# Reading substitutions in a minibinder against the arsenical resistance operon repressor

The target is an arsenical resistance operon repressor from the Terrabacteria group: MTVADAERVARVFKALGDPTRVRLLSLIAAGAGGEACICDLTEPVGLSQGTVSHHMKLLADAGLVTREQRGKWAYFALNGDAMDAAADSLRAV

The starting design is a 65-residue minibinder: PPAYAVELRRLQRRPPGPLASRDSYWDALYGLGSLIEQAKDAGDPEIEAAALAFDQEVLETWKRD

This is the structural model for those sequences.
Amino acid sequence: MTVADAERVARVFKALGDPTRVRLLSLIAAGAGGEACICDLTEPVGLSQGTVSHHMKLLADAGLVTREQRGKWAYFALNGDAMDAAADSLRAV
Amino acid sequence: PPAYAVELRRLQRRPPGPLASRDSYWDALYGLGSLIEQAKDAGDPEIEAAALAFDQEVLETWKRD
Repeated sequence: MTVADAERVARVFKALGDPTRVRLLSLIAAGAGGEACICDLTEPVGLSQGTVSHHMKLLADAGLVTREQRGKWAYFALNGDAMDAAADSLRAV
Repeated sequence: PPAYAVELRRLQRRPPGPLASRDSYWDALYGLGSLIEQAKDAGDPEIEAAALAFDQEVLETWKRD
């Protein structure tokens, strides 16, 4: 495993190492069409929109979700390939 | 003063205006979320509460526009 590969894998696992972020991923996966508007994520996790947005940025920067701006609101979907790659990387350590 | 308290004061001093720029809105939200987490981690309930109140104000303004 190269240094670059180890850094990429570590960023992914750092992003996953928070119970709020795990819950957010689960909510997105359960959303209609496999996506969720950020406006609908705040109530289920009991956090402010700013706090949810912070967590979503960490997930997006790690490549675990994709963000699409639709008018005033951002929509997030799981990056299924990145989720699969993370599971594979865990086995390869 | 802590960096997160300075940043909150900076955000609060910006004039309210139309949130026509989607990037400006999201930048503000990301910054507020980071501030809330930093204040919580530092055990600073005064700044945490002020940041949460401002977060709600920004959201309410955004919903109205």

The site centres on a target helix running from Gln49 through Lys57, with Ser48 just ahead of it. Beside it lie the target's strand residues Arg67, Gln69 and Trp73, and a loop carrying Gly71 and Lys72. The binder covers this surface with its second and third helices and its C-terminus.

All structures and binding changes here are computed predictions, not measurements. Each trial modifies the template, meaning the best design so far, and is compared with it.

## 1. E37Y, L52M and D55E

With E37Y, L52M and D55E, the binder is predicted to hold the target far less firmly. In the template, binder Asp55 hydrogen-bonds to target Ser48 and the backbone of Gly50. Binder Glu37 only grazes target Thr51 and His54, as binder Leu52 does target Ser48. The replacements are longer or bulkier, so crowding is possible, but the variant has no reliable pose to inspect. The starting design remains the template.

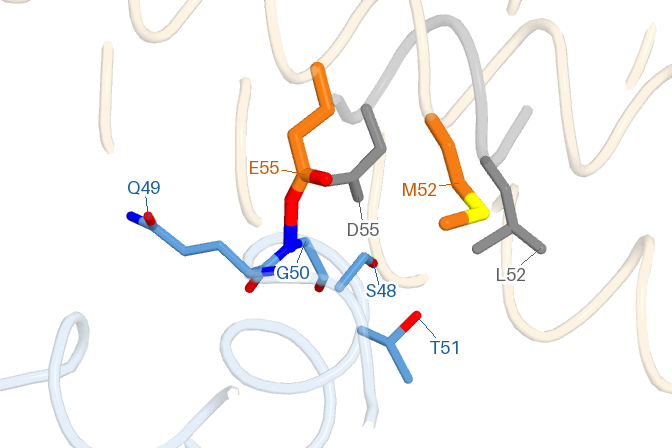
D55E and L52M near target Ser48, Gln49, Gly50 and Thr51, with old side chains gray, new ones orange and target residues blue. These views use one predicted model apiece and draw its polar contacts as dashes; the text follows the consensus of the predictions, so the two can differ.

## 2. Y30F and I36Q

In this model, Y30F and I36Q appear to leave the binder much worse at binding the target. Binder Tyr30, which rests against target Ser53 and Lys57, loses its hydroxyl. Binder Ile36, which brushes target Ser48 and Thr51, turns polar. No dependable complex emerges to show which change matters, and neither is kept.

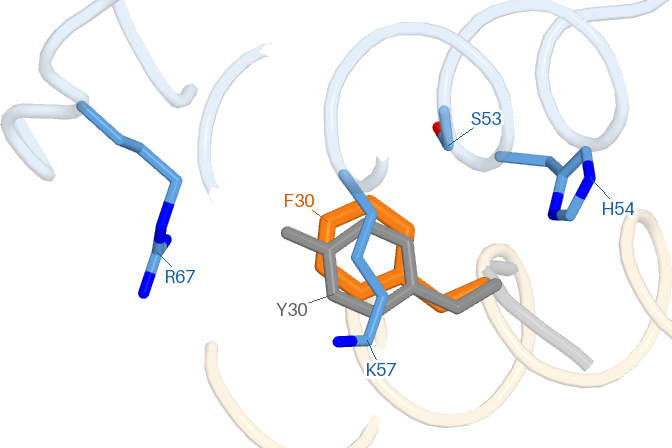
Y30F beside target Ser53, His54, Lys57 and Arg67.

## 3. G33Y and K63Y

Here G33Y and K63Y sharply lower predicted binding. Binder Gly33 lies just within reach of target Gly50, Thr51 and His54, while binder Lys63 leans on target Trp73. A glycine facing another helix often leaves little room for a ring, but that is only an inference, since the variant's placement is uncertain and Lys63 changes too. The template stands.

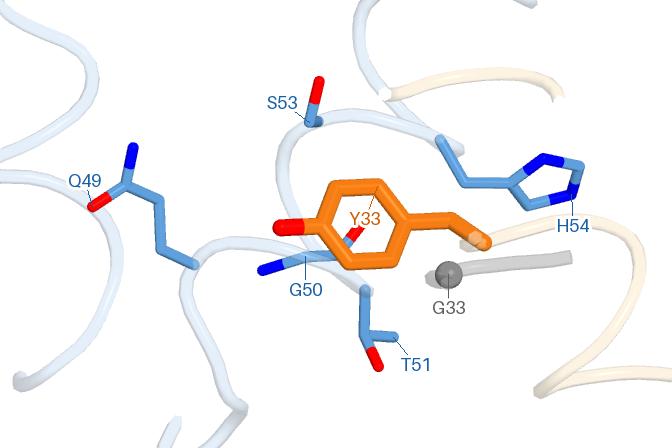
G33Y with target Gln49, Gly50, Thr51, Ser53 and His54.

## 4. S34D, W62D and K63W

The computed binding call for S34D, W62D and K63W is a large loss. In the template, binder Trp62 hydrogen-bonds with target Lys72 and lies against both it and Trp73, which binder Lys63 also touches. Binder Ser34 skims target His54. Aspartate cannot supply tryptophan's broad surface, a plausible cost, although the trial neither isolates it nor yields a trustworthy pose. All three are dropped.

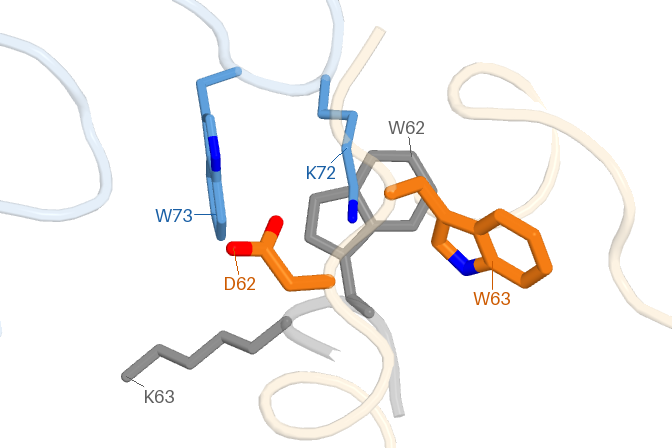
K63W and W62D laid onto the template's pose, beside target Lys72 and Trp73.

## 5. W26D, Y30Q and D55S

With W26D, Y30Q and D55S, the binder is expected to grip the target much less firmly. Binder Trp26 normally contacts target Ile38, Ser53, Arg67 and Ala74 and hydrogen-bonds to Gln69. This variant removes that ring and the one at binder position 30, and shortens the side chain that bonds to target Ser48 and Gly50. Any of these could explain why no clear binding mode remains. None carries forward.

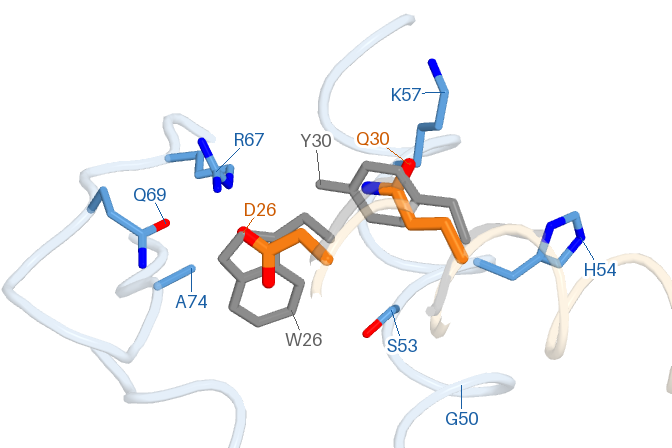
W26D and Y30Q overlaid on the template's pose, among target residues including Ser53, Lys57, Arg67 and Gln69.

## 6. Y25L, D55N and D65L

In this model, Y25L, D55N and D65L seem to make the binder far worse at binding. Leucine cannot reproduce a side-chain hydrogen bond from binder Tyr25 to target Gln49, and asparagine removes the charge at binder position 55. Binder Asp65 bonds to target Lys72 through its backbone, which leucine could in principle preserve. The new contacts cannot be read reliably, and the template is unchanged.

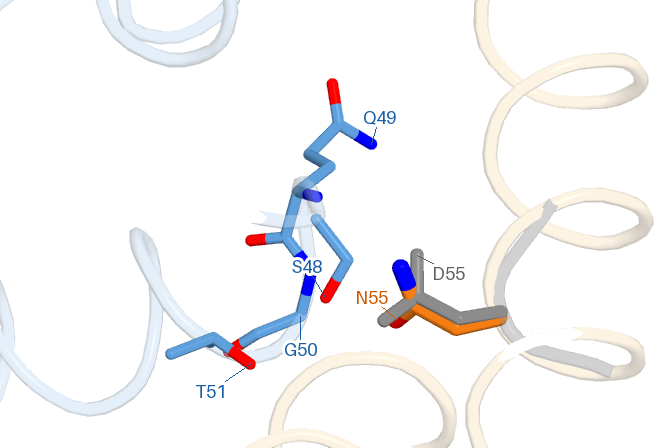
D55N placed on the template's pose, near target Ser48, Gln49, Gly50 and Thr51.

## 7. L29V, S34L and I36F

Here L29V, S34L and I36F greatly lower modelled binding. Binder Leu29 sits against target Gln49, Gly50 and Ser53, and valine may be too short to do the same. The other substitutions add bulk where the binder only skirts target His54, Ser48 and Thr51. Without a credible pose, lost reach and crowding cannot be told apart, and the set is discarded.

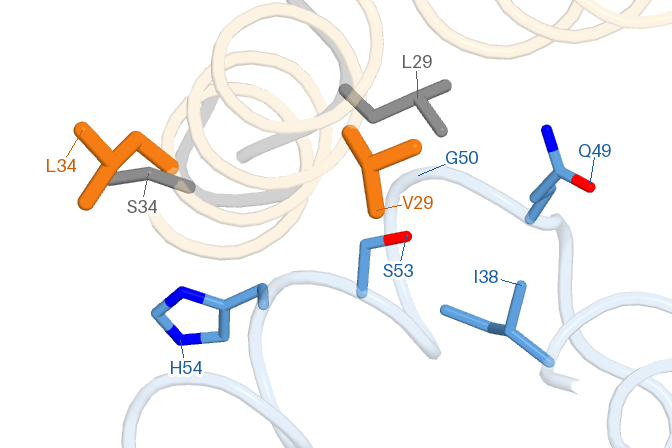
L29V and S34L laid onto the template's pose, with target Ile38, Gln49, Gly50, Ser53 and His54.

## 8. Y30V

The predicted binding call for Y30V is a large gain. Binder Val30 touches target Ser53 and Lys57, just as tyrosine does, while nearby binder Leu29 actually gives up some contact. The contacts alone therefore do not explain the gain. One reading is that a compact nonpolar side chain fits against the target helix more comfortably than a large ring. As the only substitution, Y30V earns the credit, and this variant becomes the template.

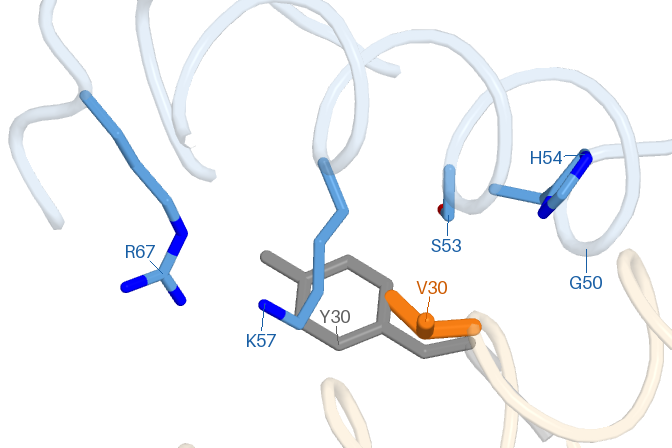
Y30V beside target Gly50, Ser53, His54, Lys57 and Arg67.

## 9. D55L

With D55L, the binder is predicted to hold on far less firmly, and it no longer settles into a convincing pose. Leucine's side chain cannot make binder Asp55's hydrogen bonds to target Ser48 and the Gly50 backbone. The first turn of a helix exposes backbone NH groups that suit a carboxylate, so a hydrocarbon probably leaves them unsatisfied. Asp55 stays.

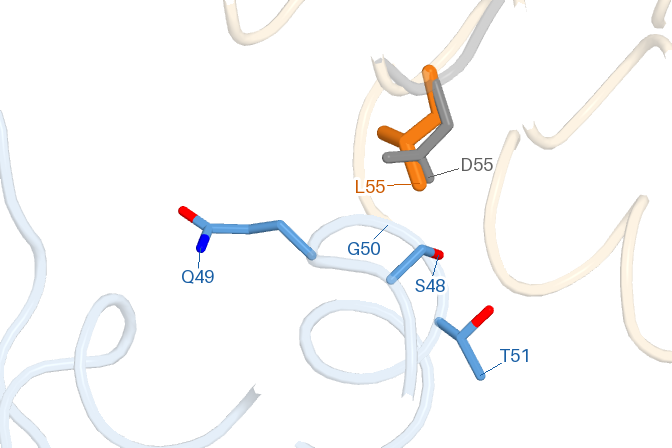
D55L overlaid on the template's pose, next to target Ser48, Gln49, Gly50 and Thr51.

## 10. G17S, R22P and V30I

In this model, G17S, R22P and V30I appear to leave the binder much worse at binding. Binder Pro22 still touches target Gln69 but loses arginine's contacts with Gly71 and Lys72. Binder Ile30 keeps valine's partners, target Ser53 and Lys57, and binder loop position 17 has no lasting target contact either way. Binder Leu29 and Asp55 even gain packing against target Gln49 and Ser48, respectively. The contacts identify no clear cause, and the template stays.

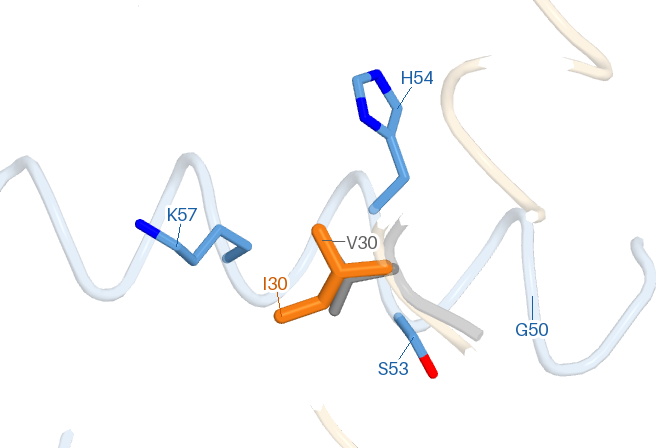
V30I with target Gly50, Ser53, His54 and Lys57.

## 11. G33H and I36H

Here G33H and I36H steeply lower computed binding. Binder Gly33 and Ile36 lightly touch the target's Ser48 to His54 stretch, and with histidines there the binder cannot be placed with confidence. As in trial 3, a ring at position 33 accompanies a large loss. That suggests tight space, though neither trial changes Gly33 alone. Neither histidine is retained.

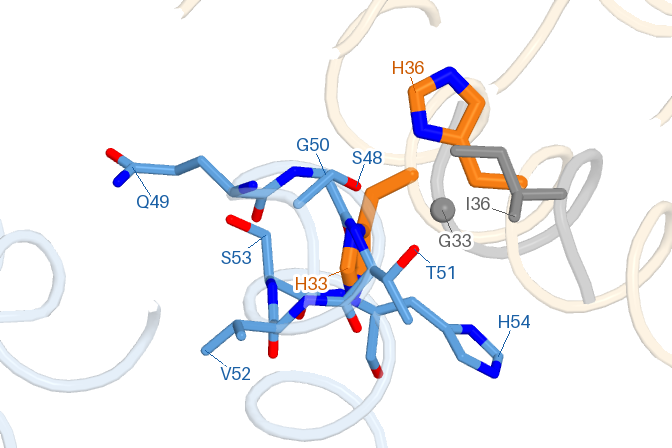
G33H and I36H placed on the template's pose, along target Ser48 through His54.

## 12. R22P and D65N

The modelled binding call for R22P and D65N is essentially no change. Binder Pro22 again keeps only target Gln69, and binder Asn65 preserves the backbone hydrogen bond to target Lys72. Elsewhere, binder Tyr25 gains a hydrogen bond to target Gln49 and contact with Trp73, binder Trp26 reaches target Met56, and binder Leu59 leaves target Gln49.

Proline's tolerance here shifts suspicion in trial 10 toward V30I or G17S, unless D65N is masking a cost. The template is unchanged.

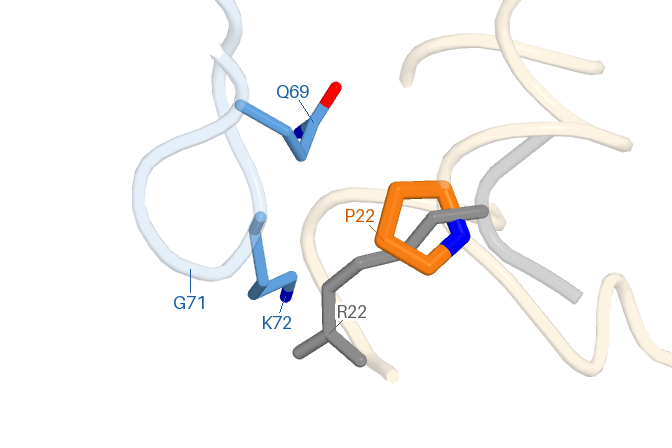
R22P near target Gln69, Gly71 and Lys72.

## 13. R22A, L35V and D65Q

With R22A, L35V and D65Q, the binder is predicted to hold the target more firmly. Binder Ala22 retains target Gln69 while giving up Gly71 and Lys72. Binder Gln65 keeps the backbone bond to target Lys72, and binder position 35 makes no consistent target contact before or after.

Binder Tyr25, Trp26 and Leu59 change partners just as in trial 12, so those shifts alone do not explain the improvement. Alanine's preference for helices might help, but no substitution is isolated. All three enter the template.

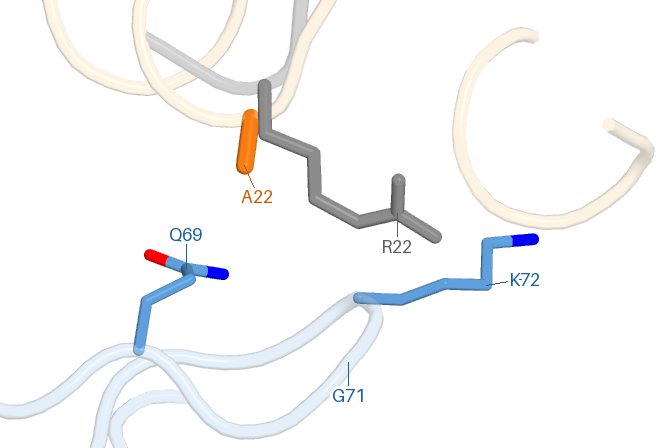
R22A near target Gln69, Gly71 and Lys72.

## 14. S34T

In this model, S34T appears to leave the binder no better or worse at binding. Where binder Ser34 only grazes target His54, threonine rests against it and forms a hydrogen bond. A polar contact at the rim competes with water, which may be why it brings no clear benefit. The template keeps Ser34.

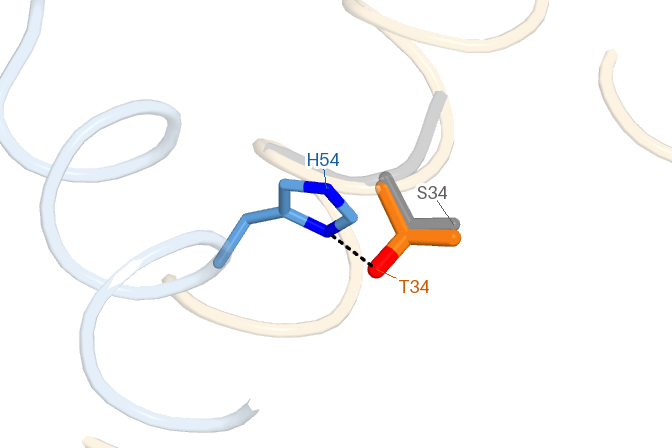
S34T beside target His54.

## 15. D23E

Here D23E keeps predicted binding about steady. Binder Asp23 hardly reaches target Arg67, whereas the longer glutamate forms a salt bridge with it. The cost of desolvating and ordering these flexible side chains may cancel the attraction. Asp23 remains in the template.

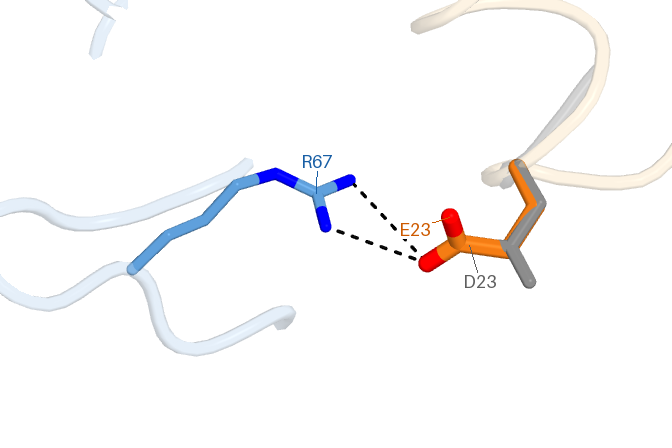
D23E beside target Arg67.

## 16. D55P

The computed binding call for D55P is a heavy loss, with no well-defined complex. Proline removes the binder carboxylate that bonds to target Ser48 and Gly50, and it may also distort the binder's third helix. Since helix-friendly leucine fares badly too, losing those hydrogen bonds is the simplest shared explanation. The template stands.

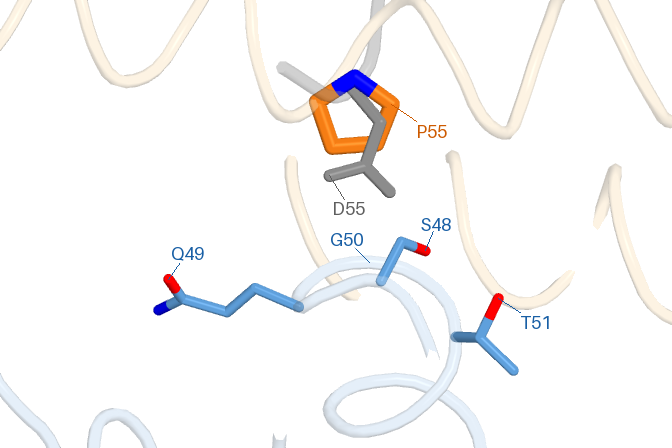
D55P with target Ser48, Gln49, Gly50 and Thr51.

## 17. P15Y and L29M

With P15Y and L29M, the binder is expected to hold the target more firmly. Binder Met29 lies against target Gln49 and Gly50, as leucine does in the template, and binder Tyr25 adds packing against target Gln49. Flexible methionine may follow this surface more closely. Binder position 15 makes no stable target contact as either residue, but an indirect effect through its loop is possible. Both substitutions join the template.

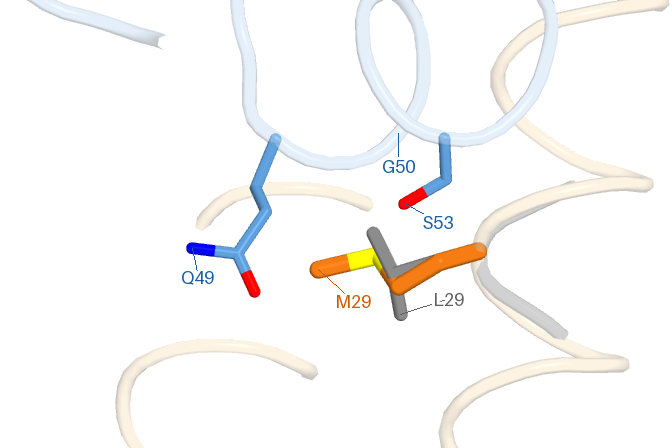
L29M beside target Gln49, Gly50 and Ser53.

## 18. D55E

In this model, D55E appears to leave binding about where it is. Binder Glu55 keeps the hydrogen bonds to target Ser48 and the Gly50 backbone, also bonds to the Gln49 backbone, and nestles against Gly50. Binder Asp23 gains a salt bridge with target Arg67, while binder Tyr25 loses its packing against target Gln49.

Either carboxylate seems to serve. This hints that E37Y or L52M contributes to the loss in trial 1, although the template differs. Asp55 is retained.

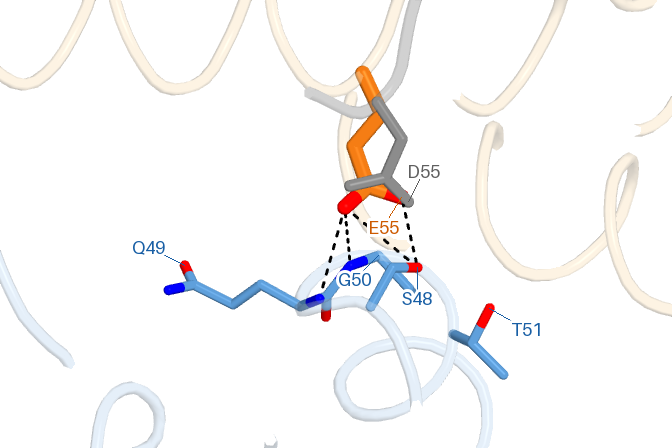
D55E with target Ser48, Gln49, Gly50 and Thr51.

## The best design and what the target wants

The best design in the series is the template from trial 17: PPAYAVELRRLQRRYPGPLASADSYWDAMVGLGSVIEQAKDAGDPEIEAAALAFDQEVLETWKRQ

It carries P15Y, R22A, L29M, Y30V, L35V and D65Q. Its predicted binding is far better than the starting design's, and its interface is modelled with confidence.

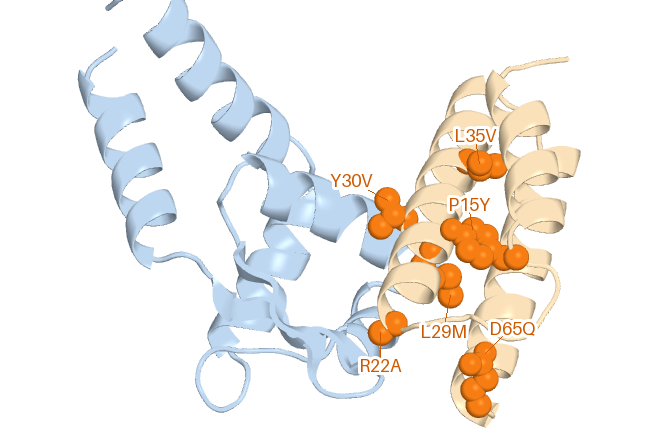
The whole final complex, with the target pale blue, the binder pale orange and side chains that differ from the start as orange spheres.

The predictions favor a carboxylate at binder position 55, either aspartate or glutamate, to meet target Ser48 and the backbone at the start of the helix. Along that helix they favor compact valine over tyrosine at binder position 30, against target Ser53 and Lys57. These preferences are the best supported because single substitutions test them.

Binder aromatics carry much of the remaining modelled interface. Tyr25 meets target Gln49 and Trp73, Trp26 lies among target Ser53, Met56, Lys57, Arg67 and Phe76, and Trp62 covers target Lys72 and Trp73. Variants replacing them fare poorly, though always with other substitutions present. Binder Met29 and Ala22 are likewise favored only as parts of combinations. Binder Leu59 and Lys63 also rest on target Trp73, while binder position 65 reaches target Lys72 through its backbone and accepts several polar side chains.

The predictions argue against leucine or proline at binder position 55 and, more tentatively, against rings at Gly33, replacements for Ile36 and anything larger than valine at position 30. Extra polar contacts to target His54 or Arg67 are tolerated, but bring no clear predicted gain.